Engineer: A tryptophan on one strand of our target, a DUF4265 domain-containing protein, faces the first helix of a 74-residue minibinder.

The target sequence is MSSPDTGPPRPARDDPPPPGVGRRIKVWFRFVPREDWLPYDTEGLWATRLSADTARVDNVPFLQDGVAEGETVRFTTDADGVHWATGRVADSGNCTVRVLPVPDGPLGRDARAVHERFSPFGLGGEVFSADFPLVALTVPVGADFRAIKELLVRGRDEGWWHFEVSCATEAWREA

The starting binder is MTEEEYEEEIEEIAKLFENRPGVKVAAFRNVRFLPDGSTEELGAEIIVPKHLTKEEVIKHLIGYFYKRIRESSQ

In silico complex, binder last:
Amino acid sequence: MSSPDTGPPRPARDDPPPPGVGRRIKVWFRFVPREDWLPYDTEGLWATRLSADTARVDNVPFLQDGVAEGETVRFTTDADGVHWATGRVADSGNCTVRVLPVPDGPLGRDARAVHERFSPFGLGGEVFSADFPLVALTVPVGADFRAIKELLVRGRDEGWWHFEVSCATEAWREA
Amino acid sequence: MTEEEYEEEIEEIAKLFENRPGVKVAAFRNVRFLPDGSTEELGAEIIVPKHLTKEEVIKHLIGYFYKRIRESSQ
Repeated sequence: MSSPDTGPPRPARDDPPPPGVGRRIKVWFRFVPREDWLPYDTEGLWATRLSADTARVDNVPFLQDGVAEGETVRFTTDADGVHWATGRVADSGNCTVRVLPVPDGPLGRDARAVHERFSPFGLGGEVFSADFPLVALTVPVGADFRAIKELLVRGRDEGWWHFEVSCATEAWREA
Repeated sequence: MTEEEYEEEIEEIAKLFENRPGVKVAAFRNVRFLPDGSTEELGAEIIVPKHLTKEEVIKHLIGYFYKRIRESSQ
């Protein structure tokens, strides 16, 4: 195997990483914050490398909209070795729903309690951090979209939570 | 993954940004809820202005999501 390029030091990639399919990498996404509400605009997501410039997203996005866990994205790698998403190649069929419990509501600030309300549907999800109980749910193709929507709306109307759908498929919208 | 392996991974990620003026990596230990009720600890990272503390970053995100999601929720 020929040695790596002998030019100036490469960007801060592992020295030199195998260009291996199946490796876990961090892919960085730029989002557009609403007005001046946040002073930053990137989110790093774990992904599985599928080729030299594609990867499958393995995290549920909290900041990025229009991308769901399981989607294939294309990326470029900059001079420092940072992988930047440039677009979606294939959707996963998954939706992302973000659920934020009302602090004074029946569920309090309890992310586990939020997730447990969706246990009949077998959904996976992530909580942003221990200090902020934002729950992001992955809703797969084949899930009972109507029942999930009904639960979301009921919870909103009864003061359990606020919610948004950050990534929706056509199937989700039509259900 | 052990605590030490996680910290090493975060350090490696942070090195990718150390020469970029004005920014740093803020890392969070987010938790995945599995369908069977068990949990798995994950890492989540964002790029933030270097002068912000992790506490300030969390406060900004909390305010952002409450404002955004309340406006979306009908």

Analyst: All structures and binding outcomes here are computational estimates, and none has been measured. Each round mutates the parent, the best binder so far, and is compared with it.

Engineer: Predict how R20M with K67F shifts affinity.

Analyst: Likely far downward. Binder loop residue R20 loses its salt bridges to target D78 and D80, which methionine cannot form, and position 67 leaves target W37. Either loss could matter.

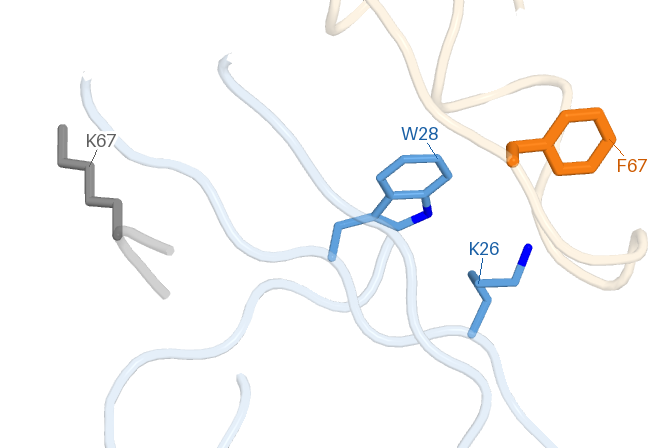
K67F near target K26 and W28, with the old binder laid onto the new pose, the old side chain gray, the new one orange and target residues blue. Only one of the repeated predictions is pictured each time, with dashes for its possible hydrogen bonds; the text follows the consensus of the predictions, so the two can differ.

Engineer: Does S72N weaken the binder's hold?

Analyst: No, the predicted hold is about the same. On the second helix, serine only grazes target F163 and E164. Asparagine hydrogen-bonds to E164, perhaps merely replacing bonds to water. The parent stays.

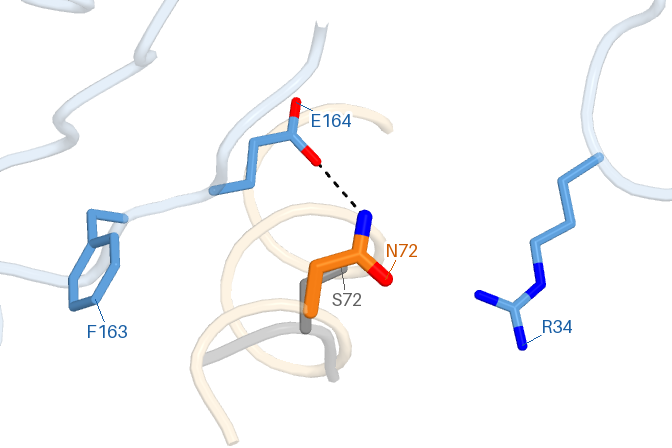
S72N with target R34, F163 and E164.

Engineer: What's the verdict on I47L?

Analyst: Favorable: stronger predicted binding, and a new parent. Isoleucine on the binder's fourth strand rests against target W28 and T42. Leucine stays against T42 and adds a backbone hydrogen bond to it, while binder V25 reaches W28. Moving the side-chain branch away from the backbone may ease strand pairing.

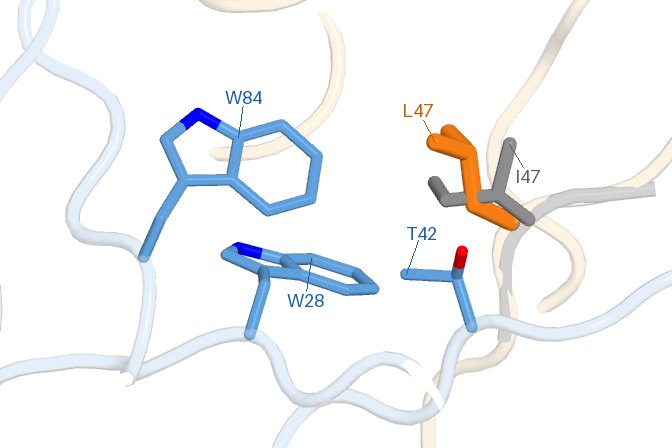
I47L with target W28, T42 and W84.

Engineer: Which way does affinity move with L47Y and R70K?

Analyst: Sharply downward, by prediction. Tyrosine touches target W28, T42 and W84, but binder I13 and F17 lose W28 and W84 respectively, suggesting the ring crowds the first helix. Position 70 also loses target H162, so the cause is uncertain.

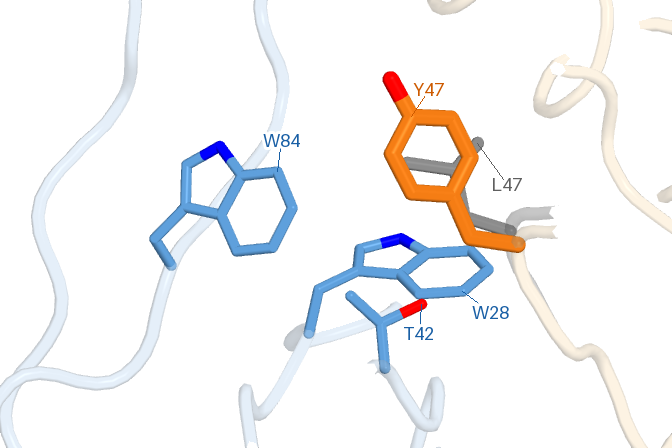
L47Y with target W28, T42 and W84.

Engineer: Is binding preserved, improved or reduced following F65A?

Analyst: Predicted binding is preserved, and the parent stays. Phenylalanine on the second helix contacts target L63, F132 and L134; alanine keeps only F132. A new backbone bond between binder N30 and target F128 may compensate.

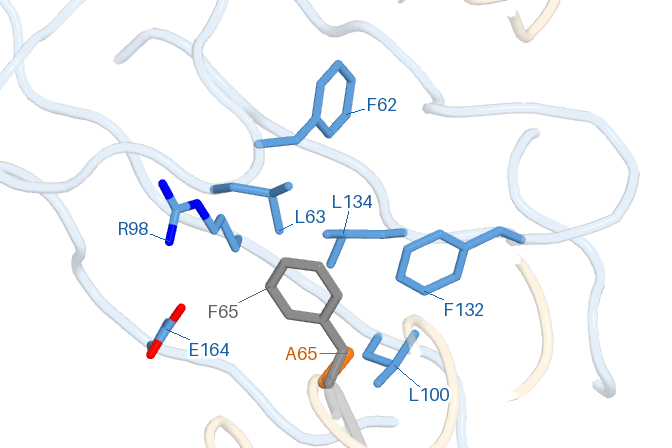
F65A with target L63, F132 and L134.

Engineer: Tighter or looser after E45R and P49A?

Analyst: Much looser, as modelled. Binder E45 pairs with target K26, lies against W28 and bonds to the G44 backbone. Arginine abandons these for target E43 and E126, plausibly distorting the fourth strand. Alanine meanwhile gives up most of proline's contact with target P39 and Y40.

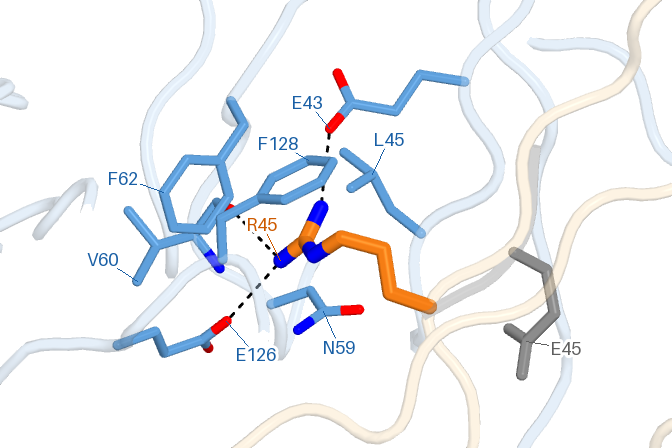
E45R with target E43, F62, E126 and F128.

Engineer: Predict the shift with L16W and V57R.

Analyst: Affinity likely drops. Tryptophan keeps target V82 and adds K26, but binder I13 and V25 lose target W28. Arginine only brushes target Y40, where valine packed and made a backbone hydrogen bond. Either larger side chain may fit poorly.

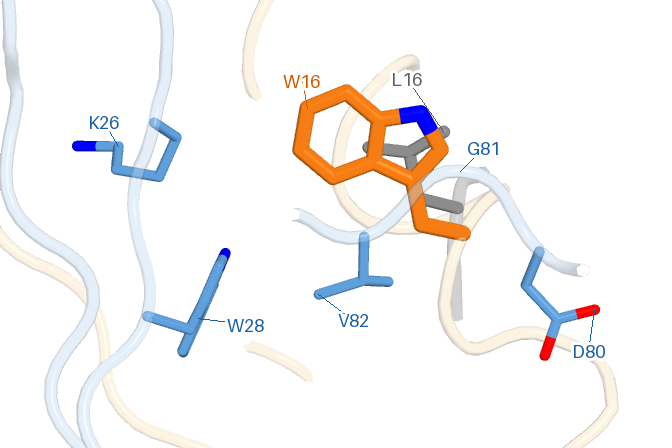
L16W with target K26, W28 and V82.

Engineer: Do F33H and P49Y weaken the hold?

Analyst: Yes, the predicted hold is reduced. Binder F33 nestles among target A111, R112, H115 and V127; the smaller, more polar histidine keeps only H115. Tyrosine reaches target W37 and L38, but it and several binder neighbors lose target Y40. Both changes could contribute.

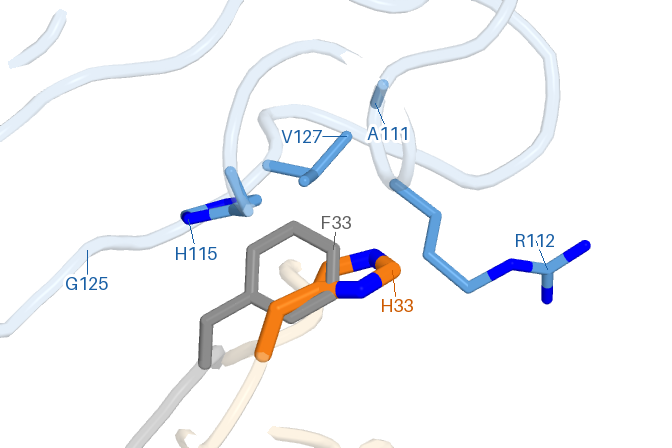
F33H with target A111, R112, H115 and V127.

Engineer: What's the verdict on E41L with F65A?

Analyst: Favorable: computed binding strengthens, and both carry forward. Alanine again keeps only target F132. Since F65A alone was neutral, E41L appears to help, alone or in combination. The contacts don't explain how, as neither residue at binder position 41 steadily touches the target.

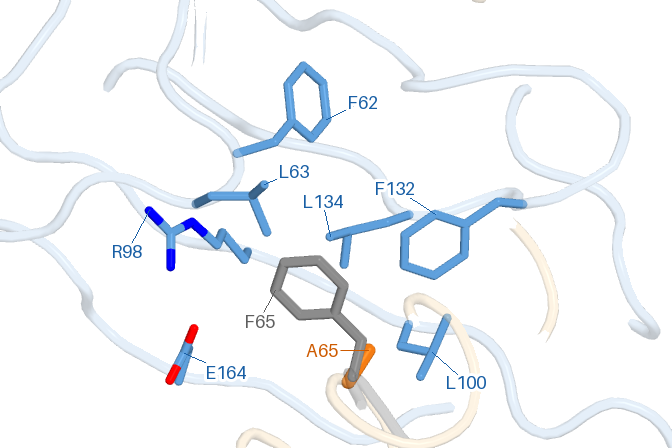
F65A with target F62, L63, F132 and L134.

Engineer: Where does affinity go with F33Y and Y66F?

Analyst: It is expected to stay put, so neither is kept. Tyrosine 33 loses target A111 but retains R112, H115 and V127, and bonds to the R112 backbone. Phenylalanine 66 still meets target L100, P103 and H162. The rings seem to matter more than the hydroxyls.

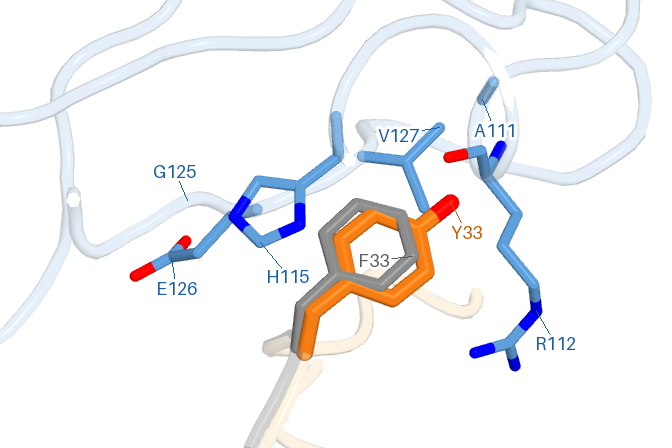
F33Y with target R112, H115 and V127.

Engineer: Tighter or looser after E45M and Y64M?

Analyst: Tighter, by prediction, and this becomes the parent. Methionine 45 gives up the salt bridge but lies along target K26, W28 and W46, keeping the G44 backbone bond. A flexible nonpolar chain plausibly suits those tryptophans. Position 64 keeps target W37 and trades L38 for Y40, so neither mutation earns sole credit.

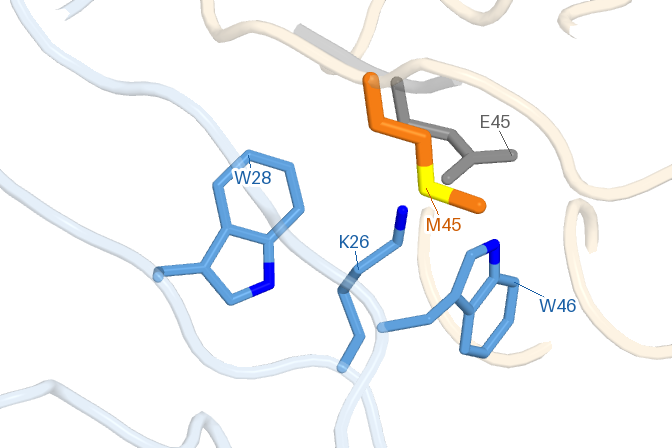
E45M with target K26, W28 and W46.

Engineer: Predict the shift with R70Q.

Analyst: Affinity is likely unchanged, and the parent stays. Glutamine leans on target H162 as arginine did, suggesting this contact needs no positive charge.

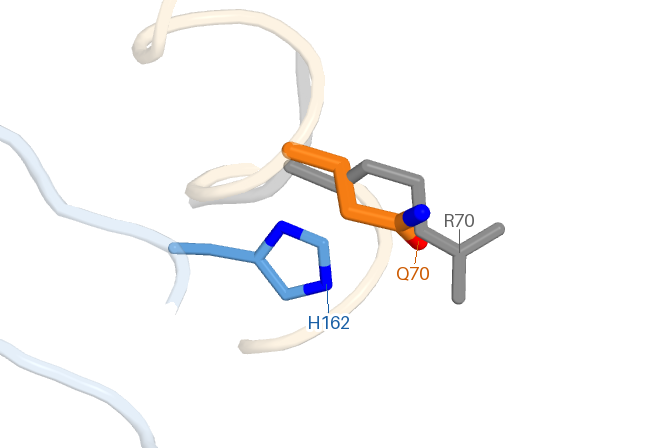
R70Q with target H162.

Engineer: Does I58L loosen the hold?

Analyst: No, the modelled hold is much the same. Isoleucine on the second helix touches target F128 and F132; leucine keeps F132, which apparently suffices. It isn't carried forward.

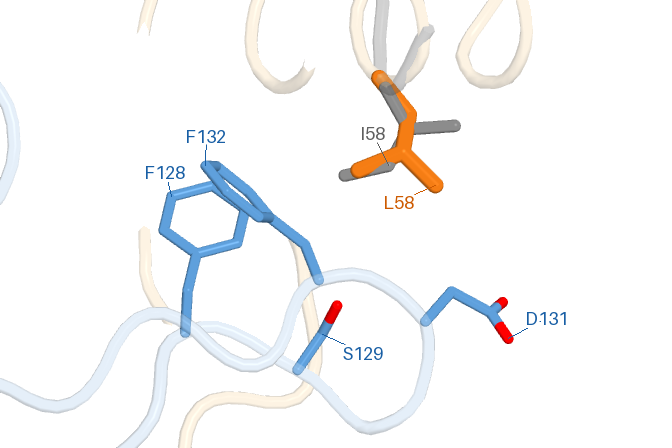
I58L with target F128 and F132.

Engineer: What's the verdict on R70G with S73W?

Analyst: Indifferent: no real predicted change, and no new parent. Glycine loses target H162. Tryptophan exchanges serine's hydrogen bonds to target R156 and F163 for packing across L100, H162, F163 and E164. Gains and losses may cancel.

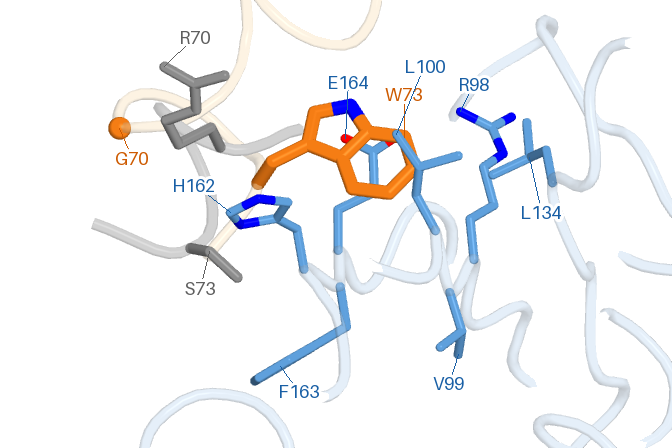
S73W and R70G near target L100, H162, F163 and E164, with the old binder laid onto the new pose.

Engineer: Which way does affinity move with M45R and K67L?

Analyst: Downward, as computed. Arginine again turns toward target E43 and E126, leaving K26, W28 and W46, though the G44 backbone bond survives. Binder position 67 makes no lasting contact before or after, so arginine is the likelier cause, although it is never tested alone.

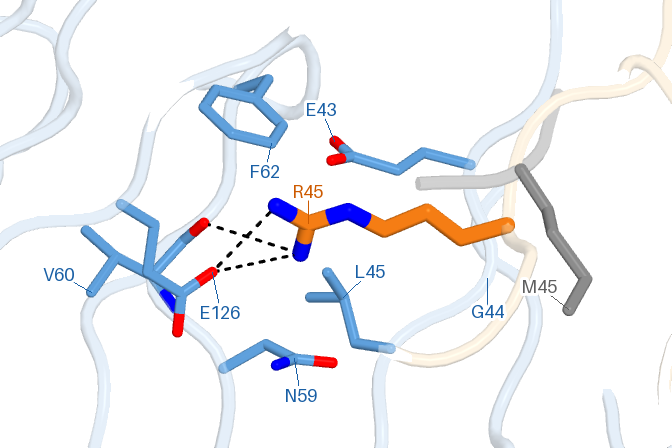
M45R with target E43, G44, F62 and E126.

Engineer: Is binding preserved, improved or reduced following R32E and I46W?

Analyst: Predicted binding is greatly reduced. Binder R32 forms salt bridges with target E69 and E126; glutamate loses both and puts like charge beside E69. Tryptophan 46 keeps target E43 and L63 but trades Y40 for F128. Repulsion, bulk or both may be responsible.

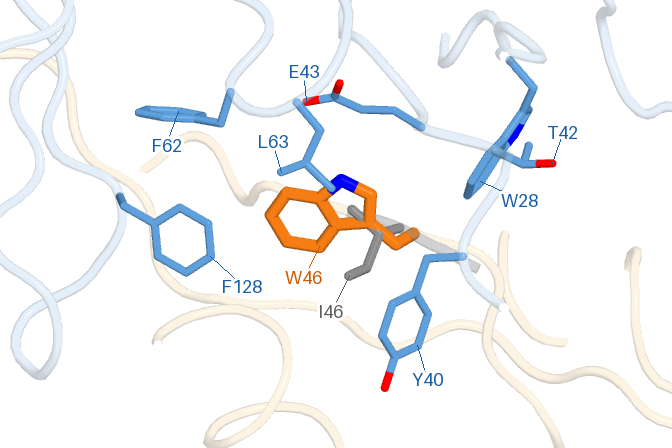
I46W with target Y40, E43, L63 and F128.

Engineer: Tighter or looser after R32L?

Analyst: Neither, really, in the prediction, so the parent stays. Leucine loses the same salt bridges while still resting on target E126. They therefore look dispensable, which points to the negative charge or the tryptophan in the previous round.

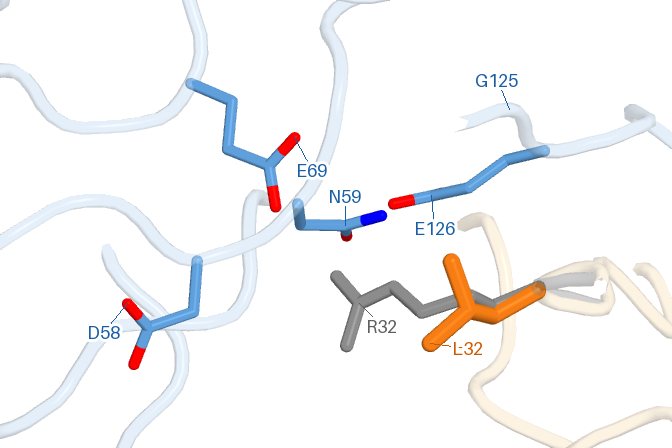
R32L with target D58, E69 and E126.

Engineer: Predict the shift with E9R and S73D.

Analyst: Affinity is likely unchanged. Position 9 stays against target W46 and adds a hydrogen bond to the R24 backbone. Aspartate keeps serine's contacts and adds a hydrogen bond to target H162. These polar additions may only repay the cost of shedding water.

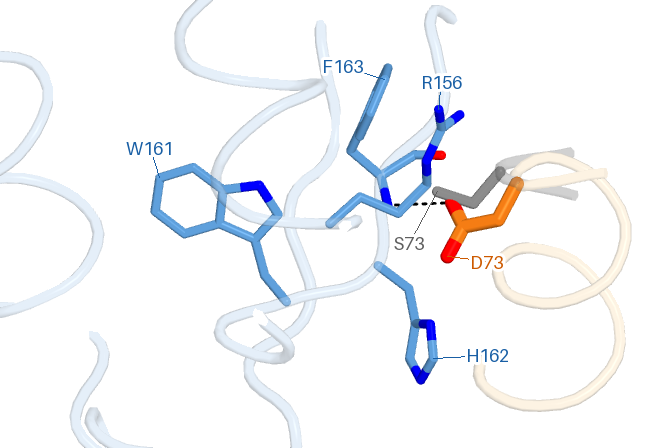
S73D with target R156, H162 and F163.

Engineer: Which design is best overall?

Analyst: The one carrying I47L, E41L, F65A, E45M and Y64M. It is predicted to bind far better than the start, with a confidently modelled interface.

Its sequence is MTEEEYEEEIEEIAKLFENRPGVKVAAFRNVRFLPDGSTELLGAMILVPKHLTKEEVIKHLIGMAYKRIRESSQ

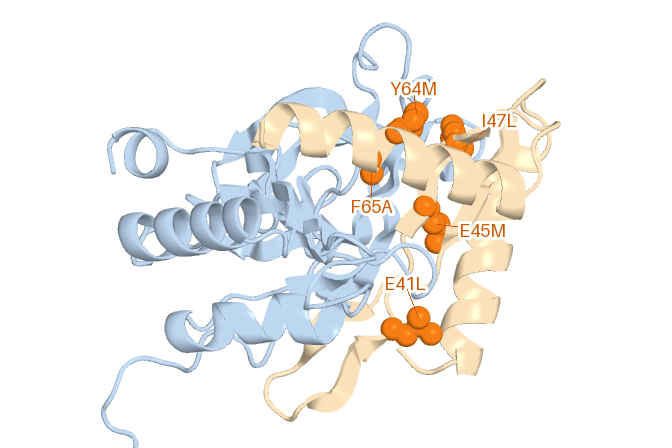
The final complex, with the target pale blue, the binder pale orange and side chains that differ from the start as orange spheres.

Engineer: What does this target want from a binder?

Analyst: The predictions favor backbone pairing flanked by nonpolar packing. Binder positions 45 and 47 pair with target G44 and T42, and suit methionine and leucine beside target W28, which binder I13 and F17 also cover. Binder positions 30, 31 and 33 pair with the target stretch from G125 to F128, with phenylalanine or tyrosine at 33. On the second helix, M64 meets target W37 and Y40, alanine suffices at 65, and a ring at 66 covers target L100 and P103. Leucine is favored at 41, at least alongside A65.

Extra hydrogen bonds near the binder's ends bring little predicted gain. The warnings come from paired mutations, so they are tentative: avoid arginine at 45, histidine at 33, glutamate at 32 and large rings at 46 or 47. Keep the packing around target Y40, and keep binder R20 facing target D78 and D80.